# What One Face of an SseB-like Protein Asks of a Binder

Our target is a type III secretion system SseB-like protein from Kribbella, possibly shown as a single domain.

Target sequence: MSEYLVAPMEEPDWVVSAEELAAALRERWPLARVGLGAVEGSSMLLEALIPLQPAPRELGVALSGTGQAVTLEPADLEAAAEFAVWFAGTLLPGRGIHLIEPGSMRSVEIVAGVSADEVRAGLT

The binder is a small designed protein of 87 residues, and we begin here.

Starting design: MLSLEELVERFERRFGRPLYVEEDEEARRLVAYIGRPPDDPGAEAPEAVLRAARFLAYILEYFYPEFDEVVVYDEDGRELYRRRLRR

Computed backbone of the complex, before any changes:
């Protein structure tokens, strides 16, 4: 498991609603555990934990306090790529975002119509 | 966990630019300075340095979410990008 970041390509003029993201997450992953609002020392607007197959794989999702970045931790590359494509298409259609591997600073742009396999290949 | 020293090294490798980062603890702000490529005596496209500055700001937001703000300057002290990490 590793960590990834979904972030804007250009200066964003948008903010992702935590409530809209929560609803979308639950629709796409019915078993996701989603929490709204930061209570502890966290500045995250939303945190979610998505069980994946095969167990015990999980995808951790956190919407930053800006509403303009998503942290994926824990994550494997397959899950991160699939999330990024879904997120772009569902919540930010027509906006420029990329998937970043912070440990290497490599990134791949999430263009319209890109597949999760293409995104994964861009960070392999 | 990526240390600040490792972050600087990887940024410099990725973008070919010197990087210096300091913490302004009183302002709860990270302050970064992005230099010119070592062998570039001429101006380079302004978009390239701005893209590097924004990318750096997103990376710093990820690793240092406890700060309130990131400010990125060029080596002459001109502000390239500023980002609030809290509303």
């Amino acid at each position: 498991m590793s960590e990834y970041l979904v972030a804007p390509m250009e200066e964003p003029d948008w903010v992702v609603s935590a409530e809209e993201l929560a609803a979308a997450l639950r629709e796409r992953w019915p078993l996701a555990r989603v929490g709204l609002g930061a209570v502890e020392g966290s500045s995250m607007l939303l945190e979610a934990l998505i069980p994946l197959q095969p167990a015990p794989r999980e995808l951790g999702v956190a919407l930053s306090g800006t509403g303009q970045a998503v942290t994926l931790e824990p994550a494997d590359l397959e899950a991160a790529a699939e999330f990024a494509v879904w997120f772009a298409g569902t919540l930010l259609p027509g906006r420029g975002i990329h998937l970043i591997e912070p440990g290497s600073m490599r990134s791949v742009e999430i263009v319209a119509g890109v597949s999760a396999d293409e995104v994964r290949a861009g960070l392999t | 966990m990526l240390s600040l020293e490792e972050l600087v090294e990887r940024f410099e490798r990725r973008f070919g630019r010197p990087l210096y980062v300091e913490e302004d603890e009183e302002a709860r702000r990270l302050v970064a300075y992005i230099g010119r490529p070592p062998d570039d005596p001429g101006a380079e496209a302004p978009e390239a340095v701005l893209r590097a500055a924004r990318f750096l700001a997103y990376i710093l937001e990820y690793f240092y979410p406890e700060f309130d703000e990131v400010v990125v300057y060029d080596e002459d002290g001109r502000e390239l990008y500023r980002r609030r990490l809290r509303r």

How does it sit? Two helices and a strand face the target. On helix 1, L7, R10, F11 and R14 gather around the target's M105. On helix 2, F55 meets H98, I100 and M105, Y58 covers A7 and P8, and I59 and F63 lean on P102. Y62 hydrogen-bonds to E3 and also touches L5, T71 and P102, while R54 lies on E10. On strand 4, Y81 hydrogen-bonds to E11, and R83 to T66 and Q68.

Every structure and binding effect below is computed, an estimate that only experiments could confirm. Each mutant is compared with the running best, which changes only when a mutant is predicted to beat it.

## 1. Y58→F with E61→L

What do Y58→F and E61→L, both on helix 2, do to the binder's affinity for the target?

Result: They lower it, by prediction, and the running best stays. Y58 covered the target's A7 and P8, while E61 lightly touched S64 and T66. The mutant's modelled pose is too uncertain to read new contacts. One inference is that leucine, lacking a charge, suits the polar S64 and T66 less well, but the pair doesn't tell us which mutation matters.

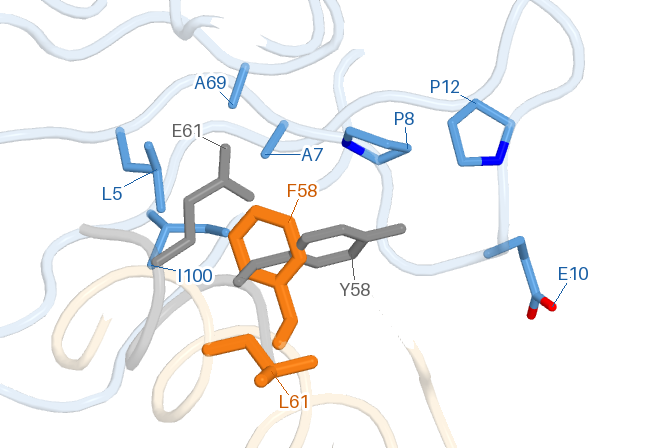
Close-up of Y58→F and E61→L, old side chains gray, new ones orange, and target residues L5, A7, P8, E10, P12, A69 and I100 blue. Here and below, any dashes link polar atoms that lie close in one sampled model; the text counts only contacts that most of the models share.

## 2. E47→P with Y62→L

Can you tell me, please, whether binding to the target gets worse or better with the E47→P, Y62→L variant?

Result: Much worse, most likely, so the running best stays. On helix 2, E47 had no lasting contact with the target, whereas Y62 hydrogen-bonded to E3 and touched L5, T71 and P102. The new pose is unreliable. Leucine cannot make tyrosine's hydrogen bond, and proline tends to disrupt helices; either could plausibly contribute.

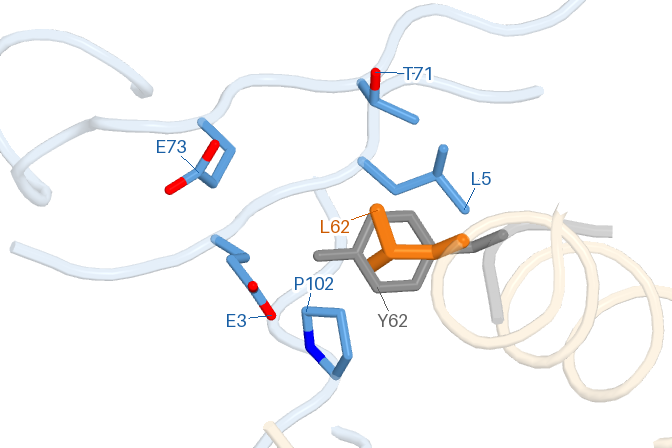
Close-up of Y62→L with target residues E3, L5, T71, E73 and P102.

## 3. F55→G with E61→Q

Might the F55→G, E61→Q variant be expected to bind the target more poorly?

Result: Yes, far poorer binding is expected, and the running best stays. F55, on helix 2, filled a spot against the target's H98, I100 and M105; E61 made only light contact with S64 and T66. No trustworthy new pose emerges. Glycine has no side chain to cover that greasy patch, a likely part of the loss, though E61→Q came along too.

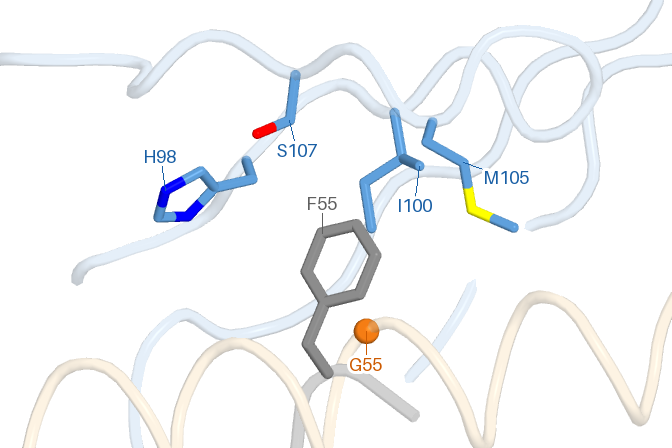
Close-up of F55→G with target residues H98, I100, M105 and S107.

## 4. Y62→N with Y81→L

We would like to know, if possible, whether the mutant with Y62→N on helix 2 and Y81→L on strand 4 should be considered a downgrade from the running best.

Result: Yes, a predicted downgrade; the running best stays. Y62 had bonded to the target's E3, but N62 keeps only L5. Y81 had bonded to E11, and L81 holds nothing steadily. The pose shifts: F55 reaches M9 and I59 reaches I100 and M105, while F11 loses M105 and R83 loses T66. Losing two tyrosines that bonded to acidic residues probably hurts, though their shares can't be separated.

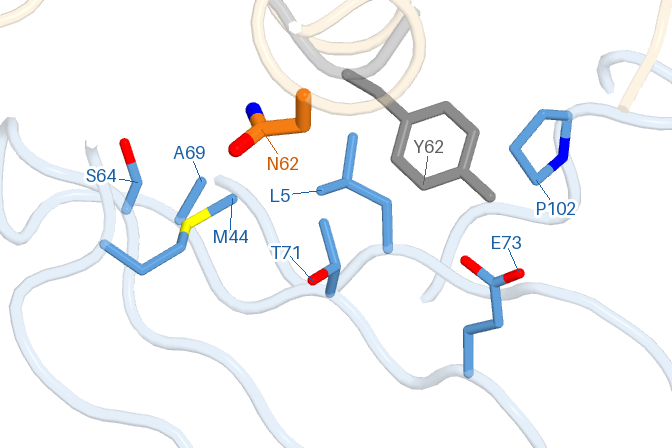
Close-up of Y62→N with target residues L5, M44, S64, A69, T71, E73 and P102.

## 5. F55→M

Is F55→M, on helix 2, a gain-of-affinity substitution?

Result: No, predicted affinity is about unchanged, and the running best stays. F55 met the target's H98, I100 and M105; M55 keeps only M105. Meanwhile I59 picks up I100 and M105, and F11 lets go of M105. Methionine is also hydrophobic, so this may be one greasy contact set traded for another.

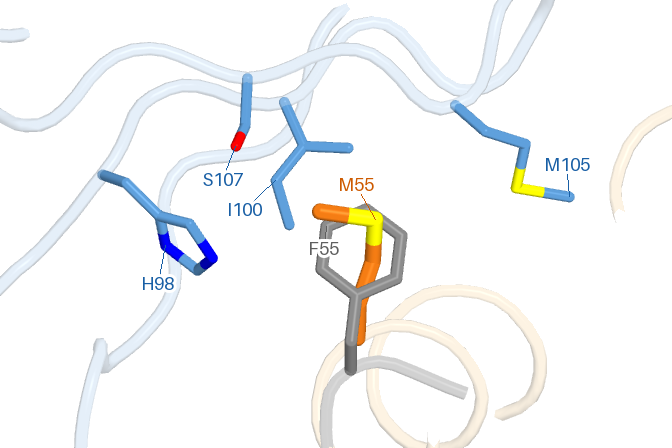
Close-up of F55→M with target residues H98, I100, M105 and S107.

## 6. R54→K with R86→F

Would R54→K on helix 2, joined by R86→F in the loop near the binder's end, be a gain or a loss for binding to the target?

Result: A loss, by prediction; the running best stays. R54 lay on the target's E10, while K54 only brushes E11. R86 grazed S43, and F86 grazes T66 instead. I59 gains M105 as F11 loses it. Lysine keeps the positive charge, so charge alone may not replace arginine's broader contact, but R86→F could equally be to blame.

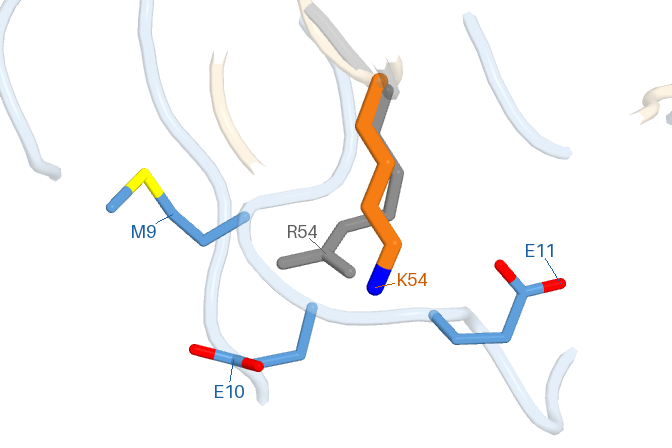
Close-up of R54→K with target residues M9, E10 and E11.

## 7. Y58→F with F63→Y

What do Y58→F and F63→Y, both on helix 2, do to the binder's affinity for the target?

Result: They raise it, by prediction, and this mutant becomes the running best. F58 still covers the target's A7 and P8, without tyrosine's hydroxyl. Y63 stays against P102 and adds a hydrogen bond to E3, while R54 forms a salt bridge with E10. The new bond to E3 is a reasonable explanation, though the two mutations were not tested apart.

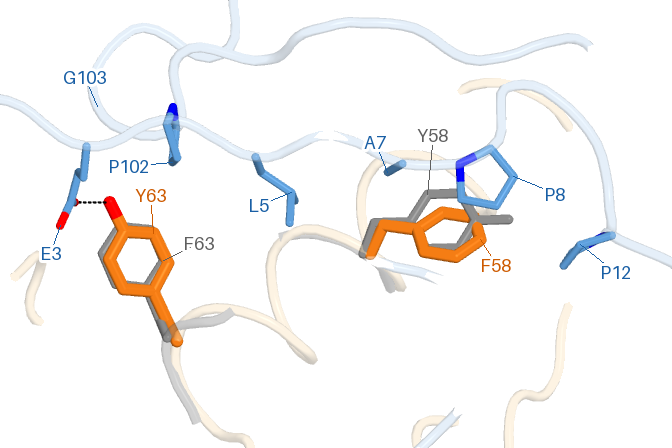
Close-up of Y58→F and F63→Y with target residues E3, L5, A7, P8, P12, P102 and G103.

## 8. R14→Q with L85→I

Can you tell me, please, whether binding to the target gets worse or better with R14→Q on helix 1 and L85→I in the final loop?

Result: Most likely neither, so the running best stays. R14 touched the target's M105 and hydrogen-bonded to its backbone; Q14 gives up that bond but rests on M105 and R106. L85 loses a faint touch on T66. R54's salt bridge with E10 and E61's bond to S64 also vanish. Perhaps Q14's remaining contacts compensate; the contact list alone would suggest a loss.

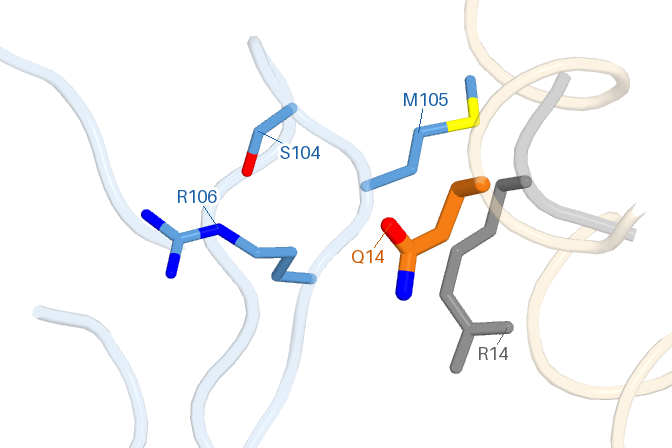
Close-up of R14→Q with target residues S104, M105 and R106.

## 9. F55→M, on the new background

Might the F55→M variant, now built on the running best with F58 and Y63, be expected to bind the target more poorly?

Result: No; it should bind far better, and it becomes the running best. F55 met the target's H98, I100 and M105. This time M55 keeps I100 and M105 and adds M9, while I59 gains I100. R54's salt bridge with E10 and Y62's contact with P102 are lost. Methionine's flexible, hydrophobic chain plausibly suits this greasy cluster, and it holds more of it here than on the starting design.

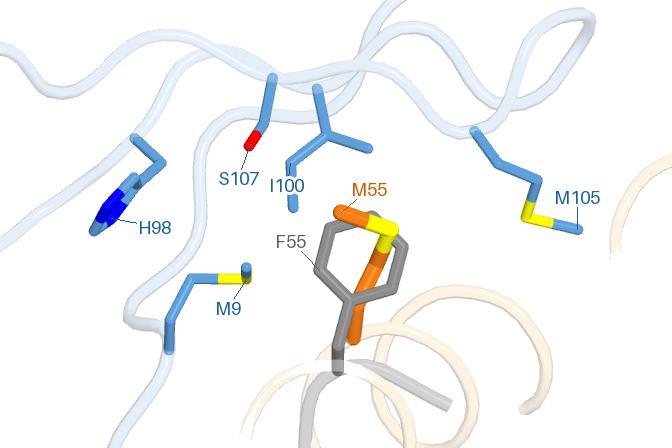
Close-up of F55→M with target residues M9, H98, I100, M105 and S107.

## 10. V49→R

We would like to know, if possible, whether the V49→R variant should be considered a downgrade from the running best.

Result: Yes, a predicted downgrade, and the running best stays. Position 49, on helix 2, has no steady contact with the target before or after. F11 and F15 even gain M105, and Y62 regains P102. The contacts don't explain this loss.

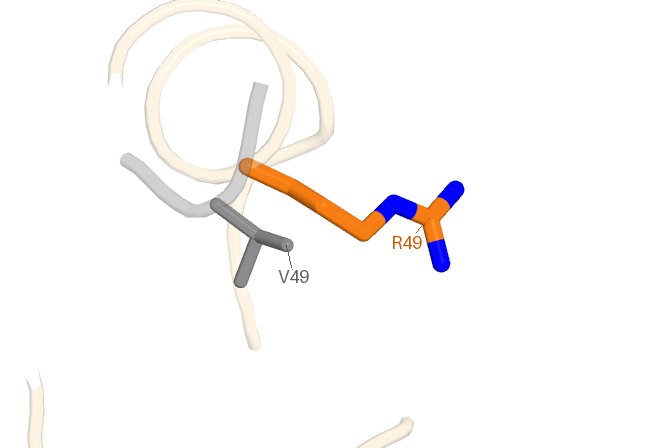
Close-up of V49→R, with no target residue near enough to be drawn.

## 11. P46→L

Is P46→L, on helix 2, a gain-of-affinity substitution?

Result: No, affinity is predicted to be about unchanged, and the running best stays. Neither P46 nor L46 holds the target, which fits the flat outcome.

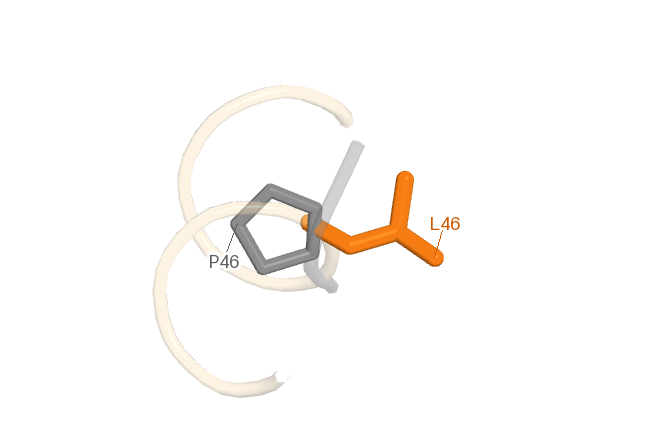
Close-up of P46→L, with no target residue near enough to be drawn.

## 12. F15→Y with F58→I

Would F15→Y on helix 1, together with F58→I on helix 2, be a gain or a loss for binding to the target?

Result: A large loss, by prediction; the running best stays. Y15 meets the target's M105 more firmly than F15 did, but I58 leaves A7 and P8 for M9. R10 loses M105, and R14 and R54 lose hydrogen bonds to the backbones of M105 and M9. Isoleucine lacks the flat aromatic ring that covered A7 and P8, a possible cause, though F15→Y is not cleared.

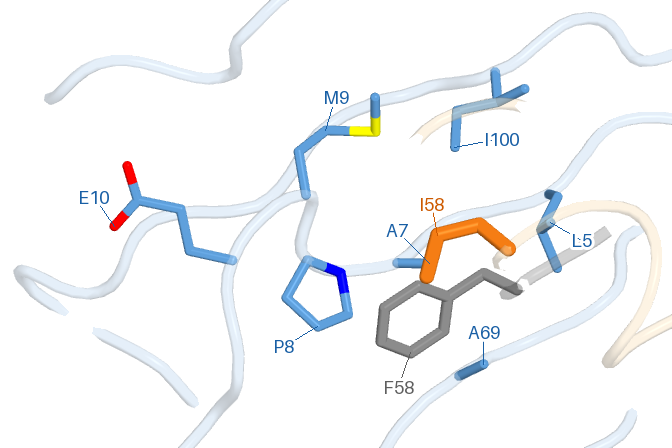
Close-up of F58→I with target residues L5, A7, P8, M9, E10, A69 and I100.

## 13. L2→D with L7→V

What do L2→D, in the opening loop, and L7→V, on helix 1, do to the binder's affinity for the target?

Result: Nothing meaningful; predicted affinity holds roughly steady, and the running best stays. L2 loses a light touch on the target's P102 and G103, and V7, a smaller side chain, only grazes M105. R10's bond to the backbone of G103 and R54's contact with E10 go too. F11 and F15 now reach M105, and Y62 reaches P102, which may balance the account.

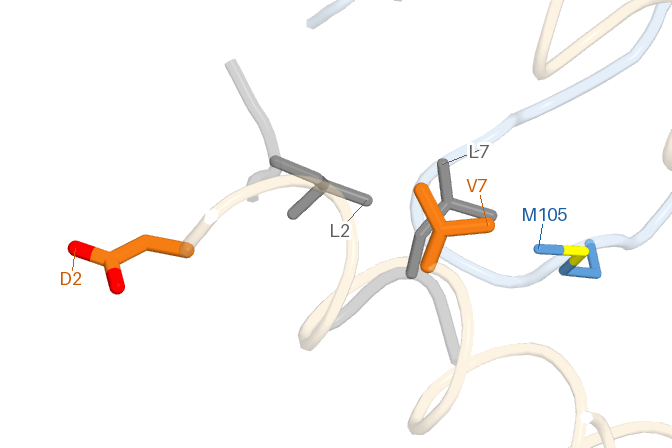
Close-up of L2→D and L7→V, the old binder laid onto the new pose, with target residue M105.

## 14. Y81→H with R83→S

Can you tell me, please, whether binding to the target gets worse or better with the Y81→H, R83→S variant, changed twice on strand 4?

Result: Much worse, most likely; the running best stays. Y81 hydrogen-bonded to the target's E11, which H81 merely grazes. R83 bonded to T66 and Q68, and S83 reaches neither. E61 also loses its bonds to S64 and T66. New contacts elsewhere, including a salt bridge from R51 to E10, don't make up for it. Serine is short and uncharged, so lost reach is a likely factor, alongside the lost tyrosine.

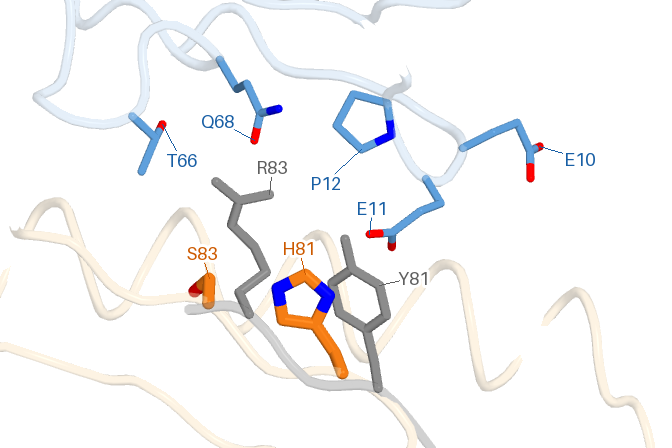
Close-up of R83→S and Y81→H with target residues E10, E11, P12, T66 and Q68.

## 15. F15→A

Might the F15→A variant, changed on helix 1, be expected to bind the target more poorly?

Result: Yes, far poorer binding is expected, and the running best stays. F15 touched the target's M105 only lightly, and A15 doesn't hold it. F11 gains M105, but R10 loses it and R14 loses its bond to that residue's backbone. Such a small direct contact hardly accounts for so large a drop; perhaps the lost aromatic bulk unsettles its neighbours.

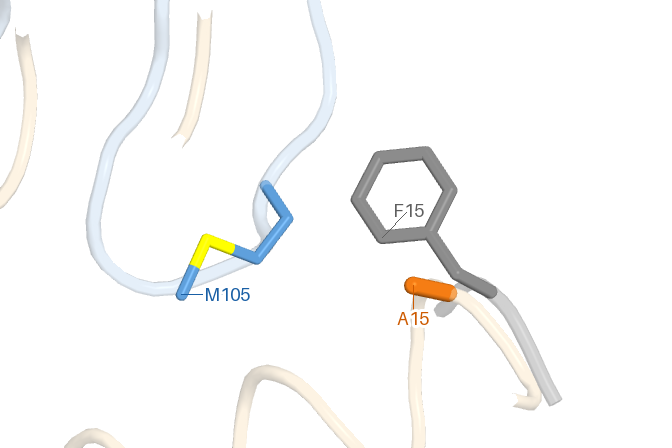
Close-up of F15→A with target residue M105.

## 16. M1→H with P46→L

We would like to know, if possible, whether the variant with M1→H at the very start of the chain and P46→L on helix 2 should be considered a downgrade from the running best.

Result: No, a predicted upgrade, and it becomes the running best. M1 lightly touched the target's E3; H1 lightly touches E3 and E73. Position 46 still holds nothing. Y62 gains a hydrogen bond to E73, and F11 gains M105. Since P46→L alone changed little on this same background, M1→H probably matters more, or the pair works together. Histidine's polar, sometimes positive ring suits acidic neighbours.

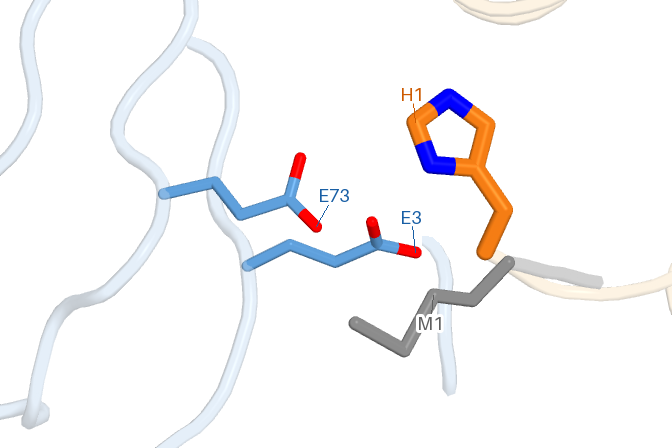
Close-up of M1→H with target residues E3 and E73.

## The design that comes out on top

The last mutant is the overall best, predicted to bind far better than the starting design. It carries M1→H, P46→L, F55→M, Y58→F and F63→Y.

Final design: HLSLEELVERFERRFGRPLYVEEDEEARRLVAYIGRPPDDPGAEALEAVLRAARMLAFILEYYYPEFDEVVVYDEDGRELYRRRLRR

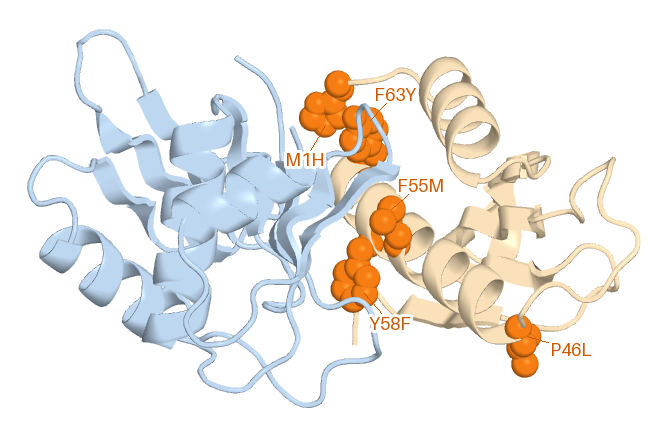
The whole final complex, target pale blue and binder pale orange, with side chains that differ from the start as orange spheres.

## What this target wants from a binder

The predictions favor a hydrophobic centre with polar groups around it. At the centre, position 55 wants a greasy side chain against M9, I100 and M105: methionine does best once F58 and Y63 are present, and glycine appeared only in a much weaker pair. Position 58 favors an aromatic ring over A7 and P8. Position 15 needs more than alanine, despite its slight contact.

Around that centre, the target's acidic E3, E73 and E11 favor partners that can hydrogen-bond. Tyrosines at 62, 63 and 81 fill that role, and arginine at 83 reaches T66, Q68 and, in the final model, E11. Replacements at 62, 81 and 83 all came in weaker pairs, so their separate costs remain uncertain.

Some places are more forgiving: P46→L alone, and the pairs containing R14→Q and L7→V, left the prediction about level. What should be avoided? The predictions warn against arginine at 49, for reasons the contacts don't show, and give cause for caution about proline at 47 and about replacing E61 or R54, each seen only in weaker pairs.